Biochemist: The target is cell division protein kinase 5 from Rhabditida.

Target sequence: MVSTPDVLFGAKLYNTSIDMWSAGCIFAEISNAGRPLFPGADVDDQLKRIFKMLGTPTDATWPGLSQLPEFKPMPLYHPSLTIGQVVPNLPARGRDLLQRLLICNPSRRIDAEVALRHDYFSDITDC

Starting minibinder: DVDDIVREMEEFVEERKKKSSPEGKKLLERFFKEFSKLIRRPQKNIEAAAKKDDEDEEQARRYERQLEALIEFLLLLLKAWFKLVN

All structures and binding outcomes here are computed predictions, not measurements.

Does the binder mutant K17->M + Y63->K retain, exceed or fall short of the starting design's binding?

Structural biologist: It exceeds it in the prediction and becomes the incumbent. Binder position 63 gives up packing and a backbone hydrogen bond with target Y14, while 17 has no steady contact either way. The gain may be indirect: binder F31 and W81 now reach target F27.

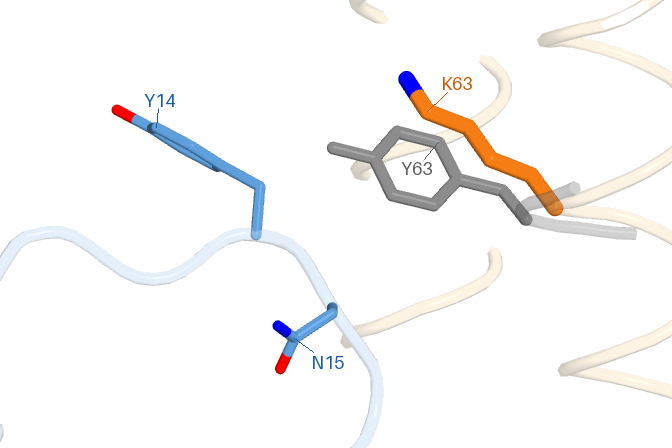
Y63->K near target Y14 and N15, with the old side chain gray, the new one orange and target residues blue. Here and below, any dashes link polar atoms that lie close in one sampled model; a bond that most other predictions lack is treated as absent in the text.

Biochemist: How does E34->K + L74->Y alter recognition of the target?

Structural biologist: Predicted recognition worsens sharply. The lysine trades packing on target I26 for a salt bridge to E29, and the tyrosine presses against target A23. Binder F31 loses target I26 and F27, suggesting disrupted hydrophobic packing.

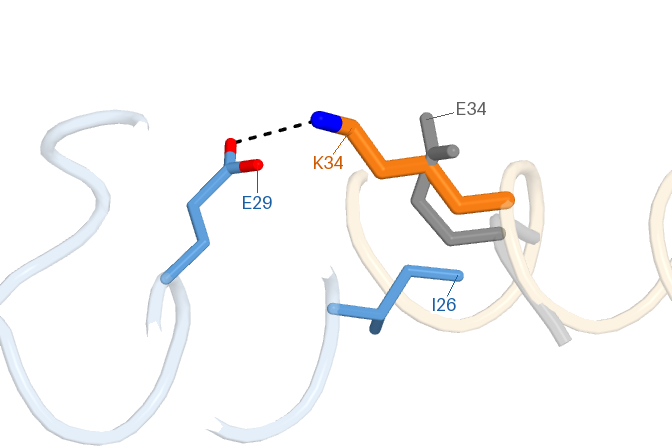
E34->K with target I26 and E29.

Biochemist: Is R30->K + E72->R an improvement over the incumbent?

Structural biologist: No, it's predicted to be on par. The lysine preserves the positive charge and the salt bridge to target E29, while position 72 now only grazes target L116.

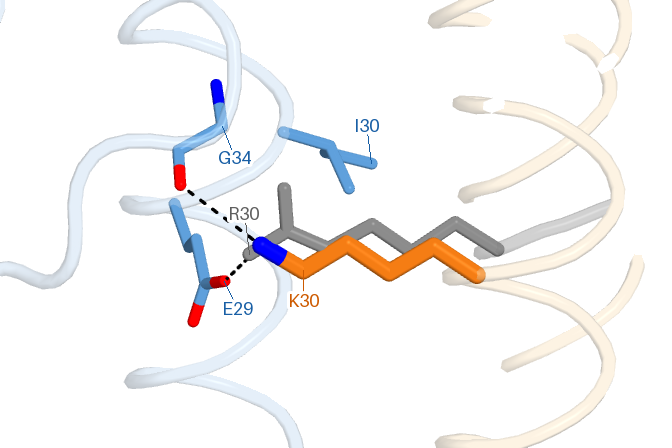
R30->K with target E29, I30 and G34.

Biochemist: Is binding gained or reduced with E34->P + L38->M?

Structural biologist: Greatly reduced, in the model. Position 34 leaves target I26 for M1, and 38 loses target A23. Proline lacks a backbone amide hydrogen and may distort the binder's second helix.

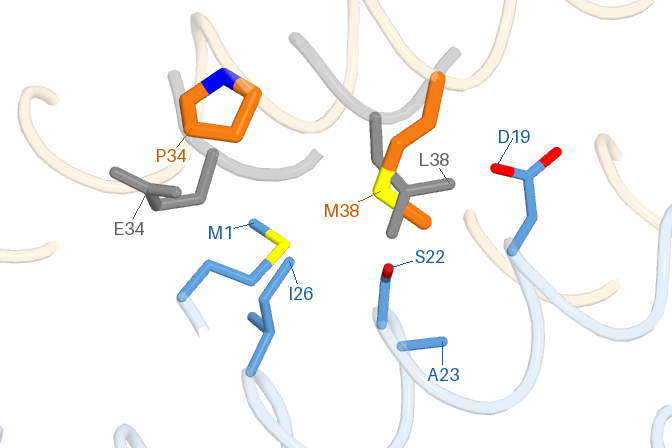
E34->P + L38->M with target M1, D19, S22, A23 and I26.

Biochemist: Does E72->Y + L77->G match, exceed or fall short of the incumbent?

Structural biologist: Its predicted binding falls short. The tyrosine maintains contact with target L116, but glycine hardly reaches target F27 and F121, where leucine nestles. That probably leaves a hydrophobic gap.

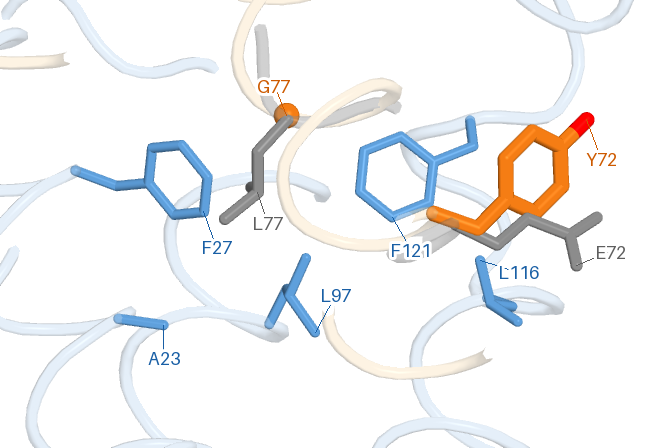
E72->Y + L77->G with target F27, L116 and F121.

Biochemist: What does R41->F + W81->Y do to recognition?

Structural biologist: Modelled recognition becomes much worse. Phenylalanine meets target Y14 but cannot reproduce arginine's salt bridge to target D19 or its hydrogen bond to the N15 backbone. The smaller ring at 81 keeps target I30 but loses F27 and S31. Either edit could be responsible.

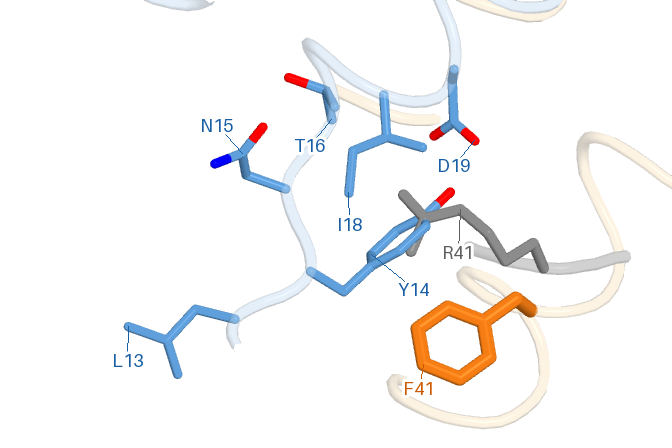
R41->F with target Y14, N15, I18 and D19.

Biochemist: Does E34->R + R41->Y improve on the incumbent?

Structural biologist: No, the prediction is a large step backward. Position 34 keeps target I26 and adds a salt bridge to E29, but 41 loses all steady contact, including its charge pairing with target D19.

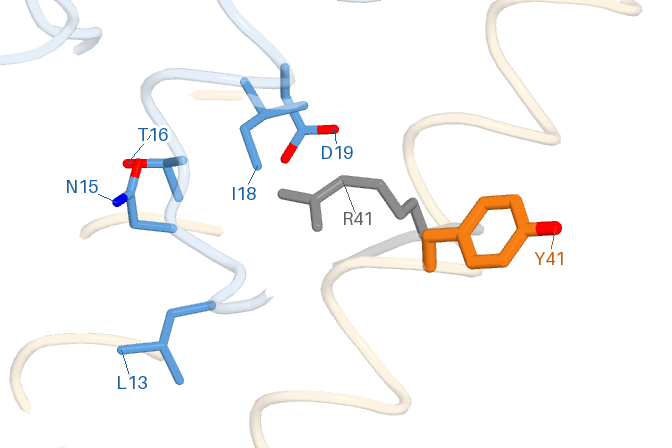
R41->Y with target N15, I18 and D19.

Biochemist: Does R41->E + L77->E gain or lose binding?

Structural biologist: It's predicted to lose binding. Position 41 disengages, plausibly repelled by target D19. Position 77 keeps target F27 but loses F121, and its charge probably suits those aromatic neighbours poorly.

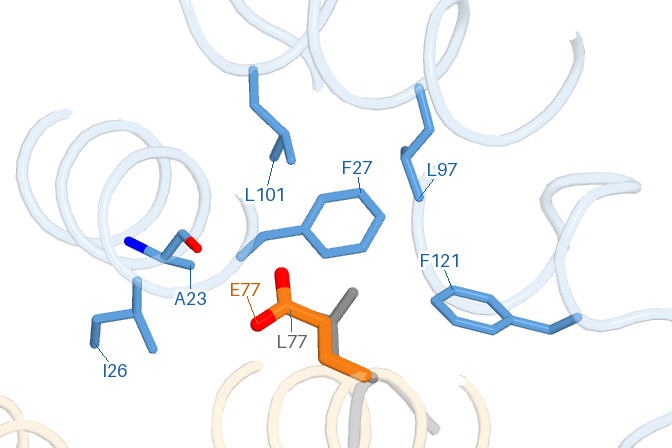
L77->E with target F27 and F121.

Biochemist: Where does F31->M + L38->M stand against the incumbent?

Structural biologist: It retains the computed binding. Position 31 lets go of target I26 while 38 picks it up, so the flexible, nonpolar methionines seem to cover much the same surface.

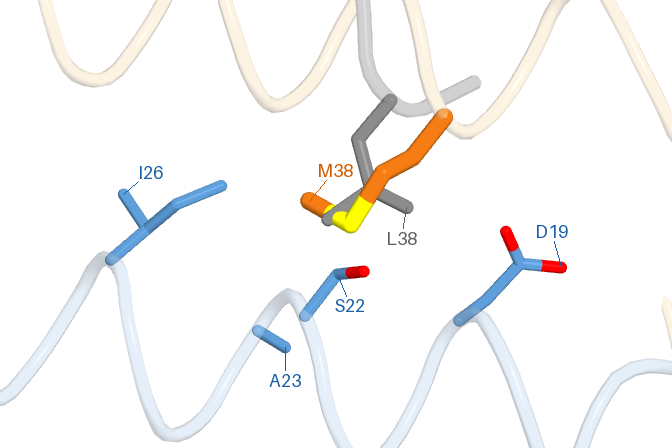
L38->M with target D19, S22, A23 and I26.

Biochemist: How does R41->E + L77->D affect recognition?

Structural biologist: Predicted recognition worsens. Again, 41 loses its bridge to target D19 and 77 loses target F121. The shorter acid presumably faces the same cost of shedding water beside a nonpolar surface.

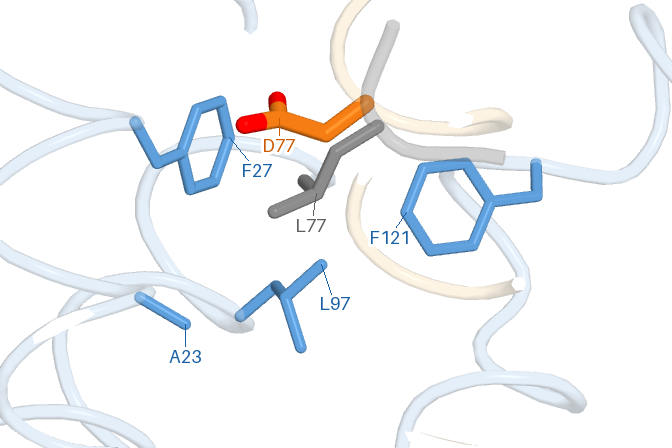
L77->D with target F27 and F121.

Biochemist: Is N45->L + L76->V an improvement?

Structural biologist: No, it's a predicted step backward. Leucine at 45 makes fuller contact with target Y14, but the shorter valine loses target T125. Binder R41 also loses target N15 and I18, so the cost could arise at either site.

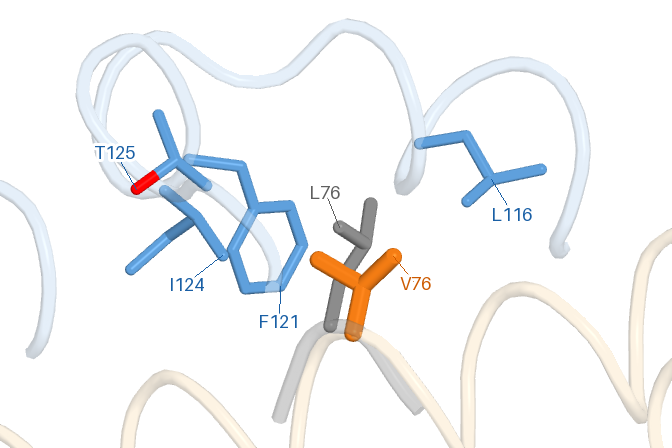
L76->V with target L116, F121 and T125.

Biochemist: Is binding gained or reduced with R30->L + L84->Y?

Structural biologist: Neither; predicted binding is about the same. Leucine forfeits the salt bridge to target E29. Tyrosine exchanges target N89 for P91 and Y120 and hydrogen-bonds to target D123, perhaps compensating.

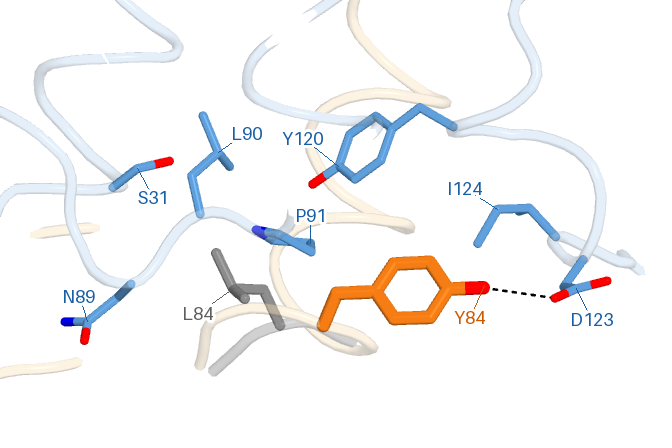
L84->Y with target N89, P91, Y120 and D123.

Biochemist: Does P42->R + A69->R retain, exceed or fall short of the incumbent's binding?

Structural biologist: It's predicted to exceed it, so both edits join the incumbent. Where proline simply rests against target D19, arginine forms a salt bridge and also hydrogen-bonds to the target backbone at Y14 and N15. Position 69 keeps target E113 and swaps A112 for L116. The new polar network is a plausible cause, though neither edit is tested alone.

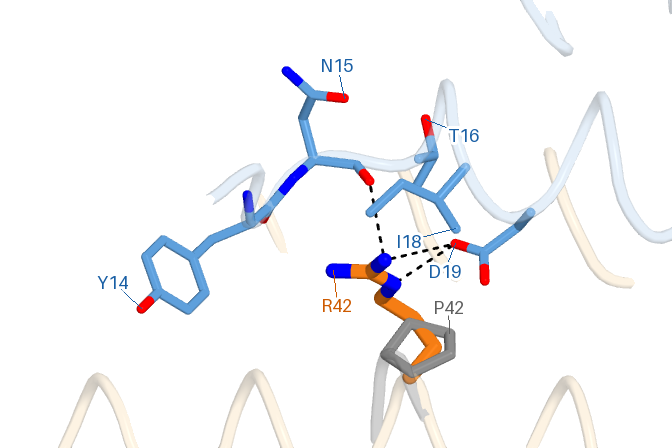
P42->R with target Y14, N15, T16 and D19.

Biochemist: How does M9->G + E57->K alter recognition?

Structural biologist: It worsens in the model. Neither position steadily touches the target before or after, so contacts don't explain this. Glycine might destabilise the binder's first helix.

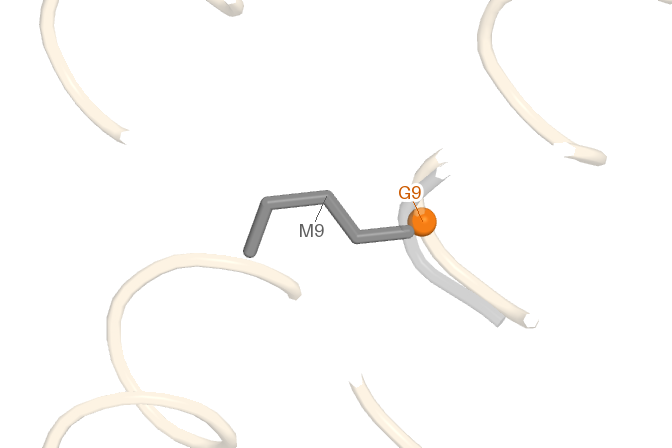
M9->G, with no target residue close enough to draw.

Biochemist: Is the L70->V + L76->R mutant an improvement?

Structural biologist: No, it's a major predicted setback, and the binder shifts on the target. Position 70 moves from target D19 to T16, M20 and A112. The arginine hydrogen-bonds to the backbone of target L116, but elsewhere binder R30 and F31 lose contacts, possibly because of the shift.

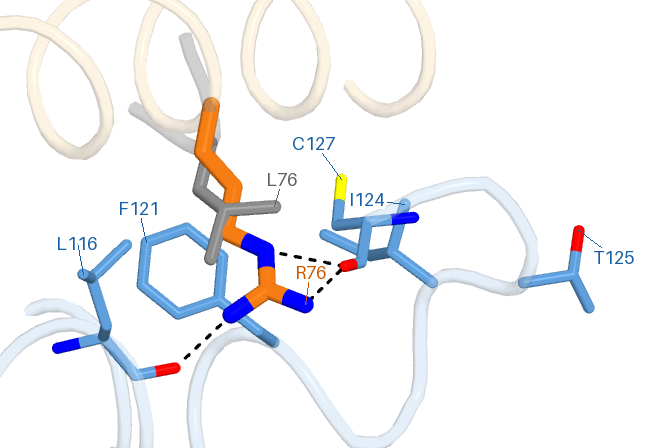
L76->R with target L116, F121, T125 and C127.

Biochemist: Does binding rise or fall with V6->L + V13->T?

Structural biologist: Neither, by the prediction. Both positions lie in the binder's first helix without steady target contacts, which may explain the tolerance.

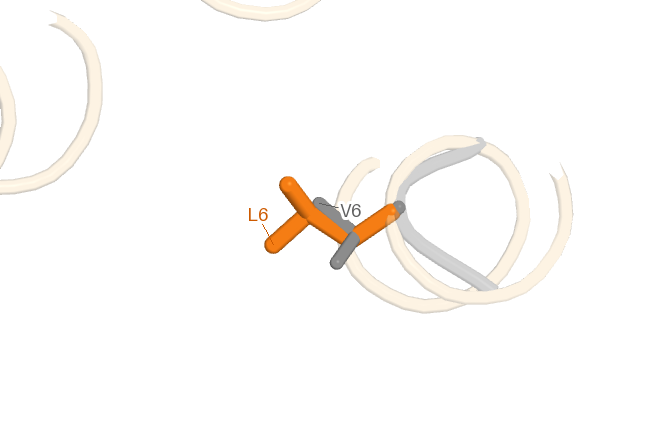
V6->L, with no target residue close enough to draw.

Biochemist: How does F35->M + F73->K compare with the incumbent?

Structural biologist: Predicted binding falls far short, and the binder sits differently. Lysine keeps target L116 and F121 but abandons M20, L97, L101 and A115, probably because that hydrophobic pocket disfavors charge. The methionine also loses target A23.

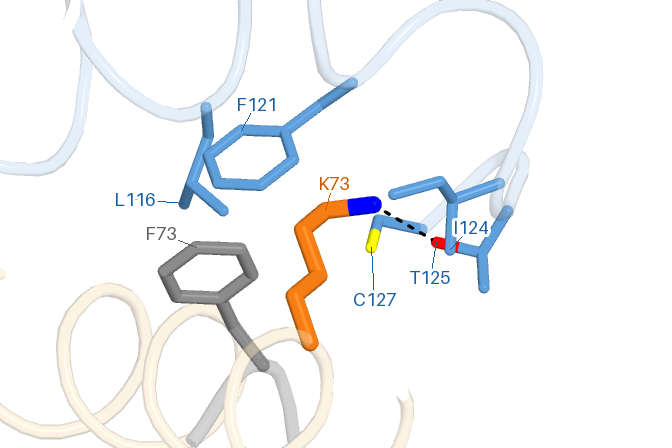
F73->K with target L116 and F121, the old binder laid onto the new pose.

Biochemist: What does V6->L + F73->L do to recognition?

Structural biologist: Modelled recognition is essentially unchanged. Leucine at 73 misses target L97 and L101 but keeps the rest of the pocket, so a smaller hydrophobe apparently suffices. Position 6 stays off the interface.

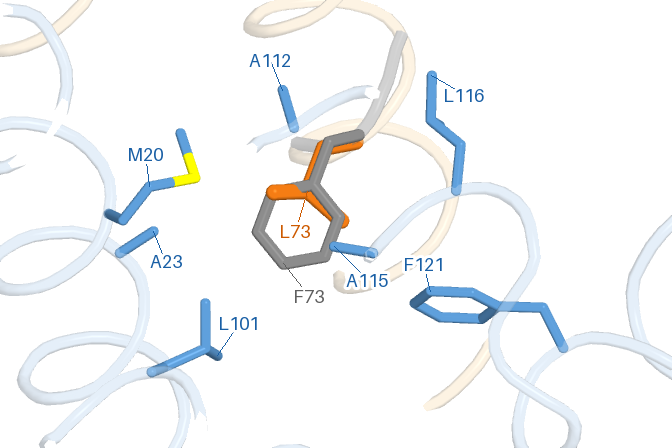
F73->L with target M20, L101, A115, L116 and F121.

Biochemist: Does F73->L + L76->R improve on the incumbent?

Structural biologist: No, computed binding is on par. Leucine again occupies the pocket, while arginine keeps target L116 and F121 and adds the backbone hydrogen bond. The earlier setback with L76->R therefore probably reflects L70->V or that particular pairing.

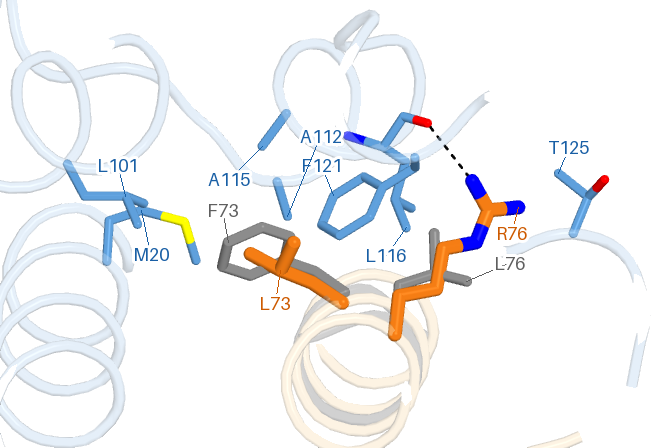
F73->L + L76->R with target M20, A115, L116 and F121.

Biochemist: Which design is best overall, and what does this target want from a binder?

Structural biologist: The best carries K17->M + P42->R + Y63->K + A69->R. It is predicted to bind far better than the start, with a confidently modelled interface.

Final sequence: DVDDIVREMEEFVEERMKKSSPEGKKLLERFFKEFSKLIRRRQKNIEAAAKKDDEDEEQARRKERQLERLIEFLLLLLKAWFKLVN

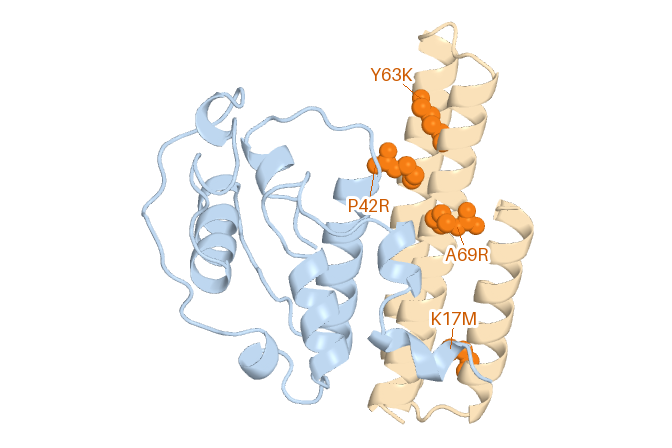
The final complex, with the target pale blue, the binder pale orange and side chains that differ from the start as orange spheres.

Structural biologist: The predictions favor a hydrophobic face on the binder's second and third helices, bordered by complementary charges. Phenylalanine or leucine at binder 73 suits the pocket around target M20 and F121, with binder L77 and W81 covering target F27. Binder 31 and 38 supply further nonpolar packing and accept methionine together. Arginines at binder 41 and 42 pair with target D19, whereas the salt bridge from binder 30 appears replaceable.

They disfavor lysine at binder 73, glycine or acids at 77, aromatic or acidic replacements for binder R41, and helix-breaking residues. Binder E34 and L70 also look worth keeping. Because every mutant carries two edits, these preferences for single positions remain inferences.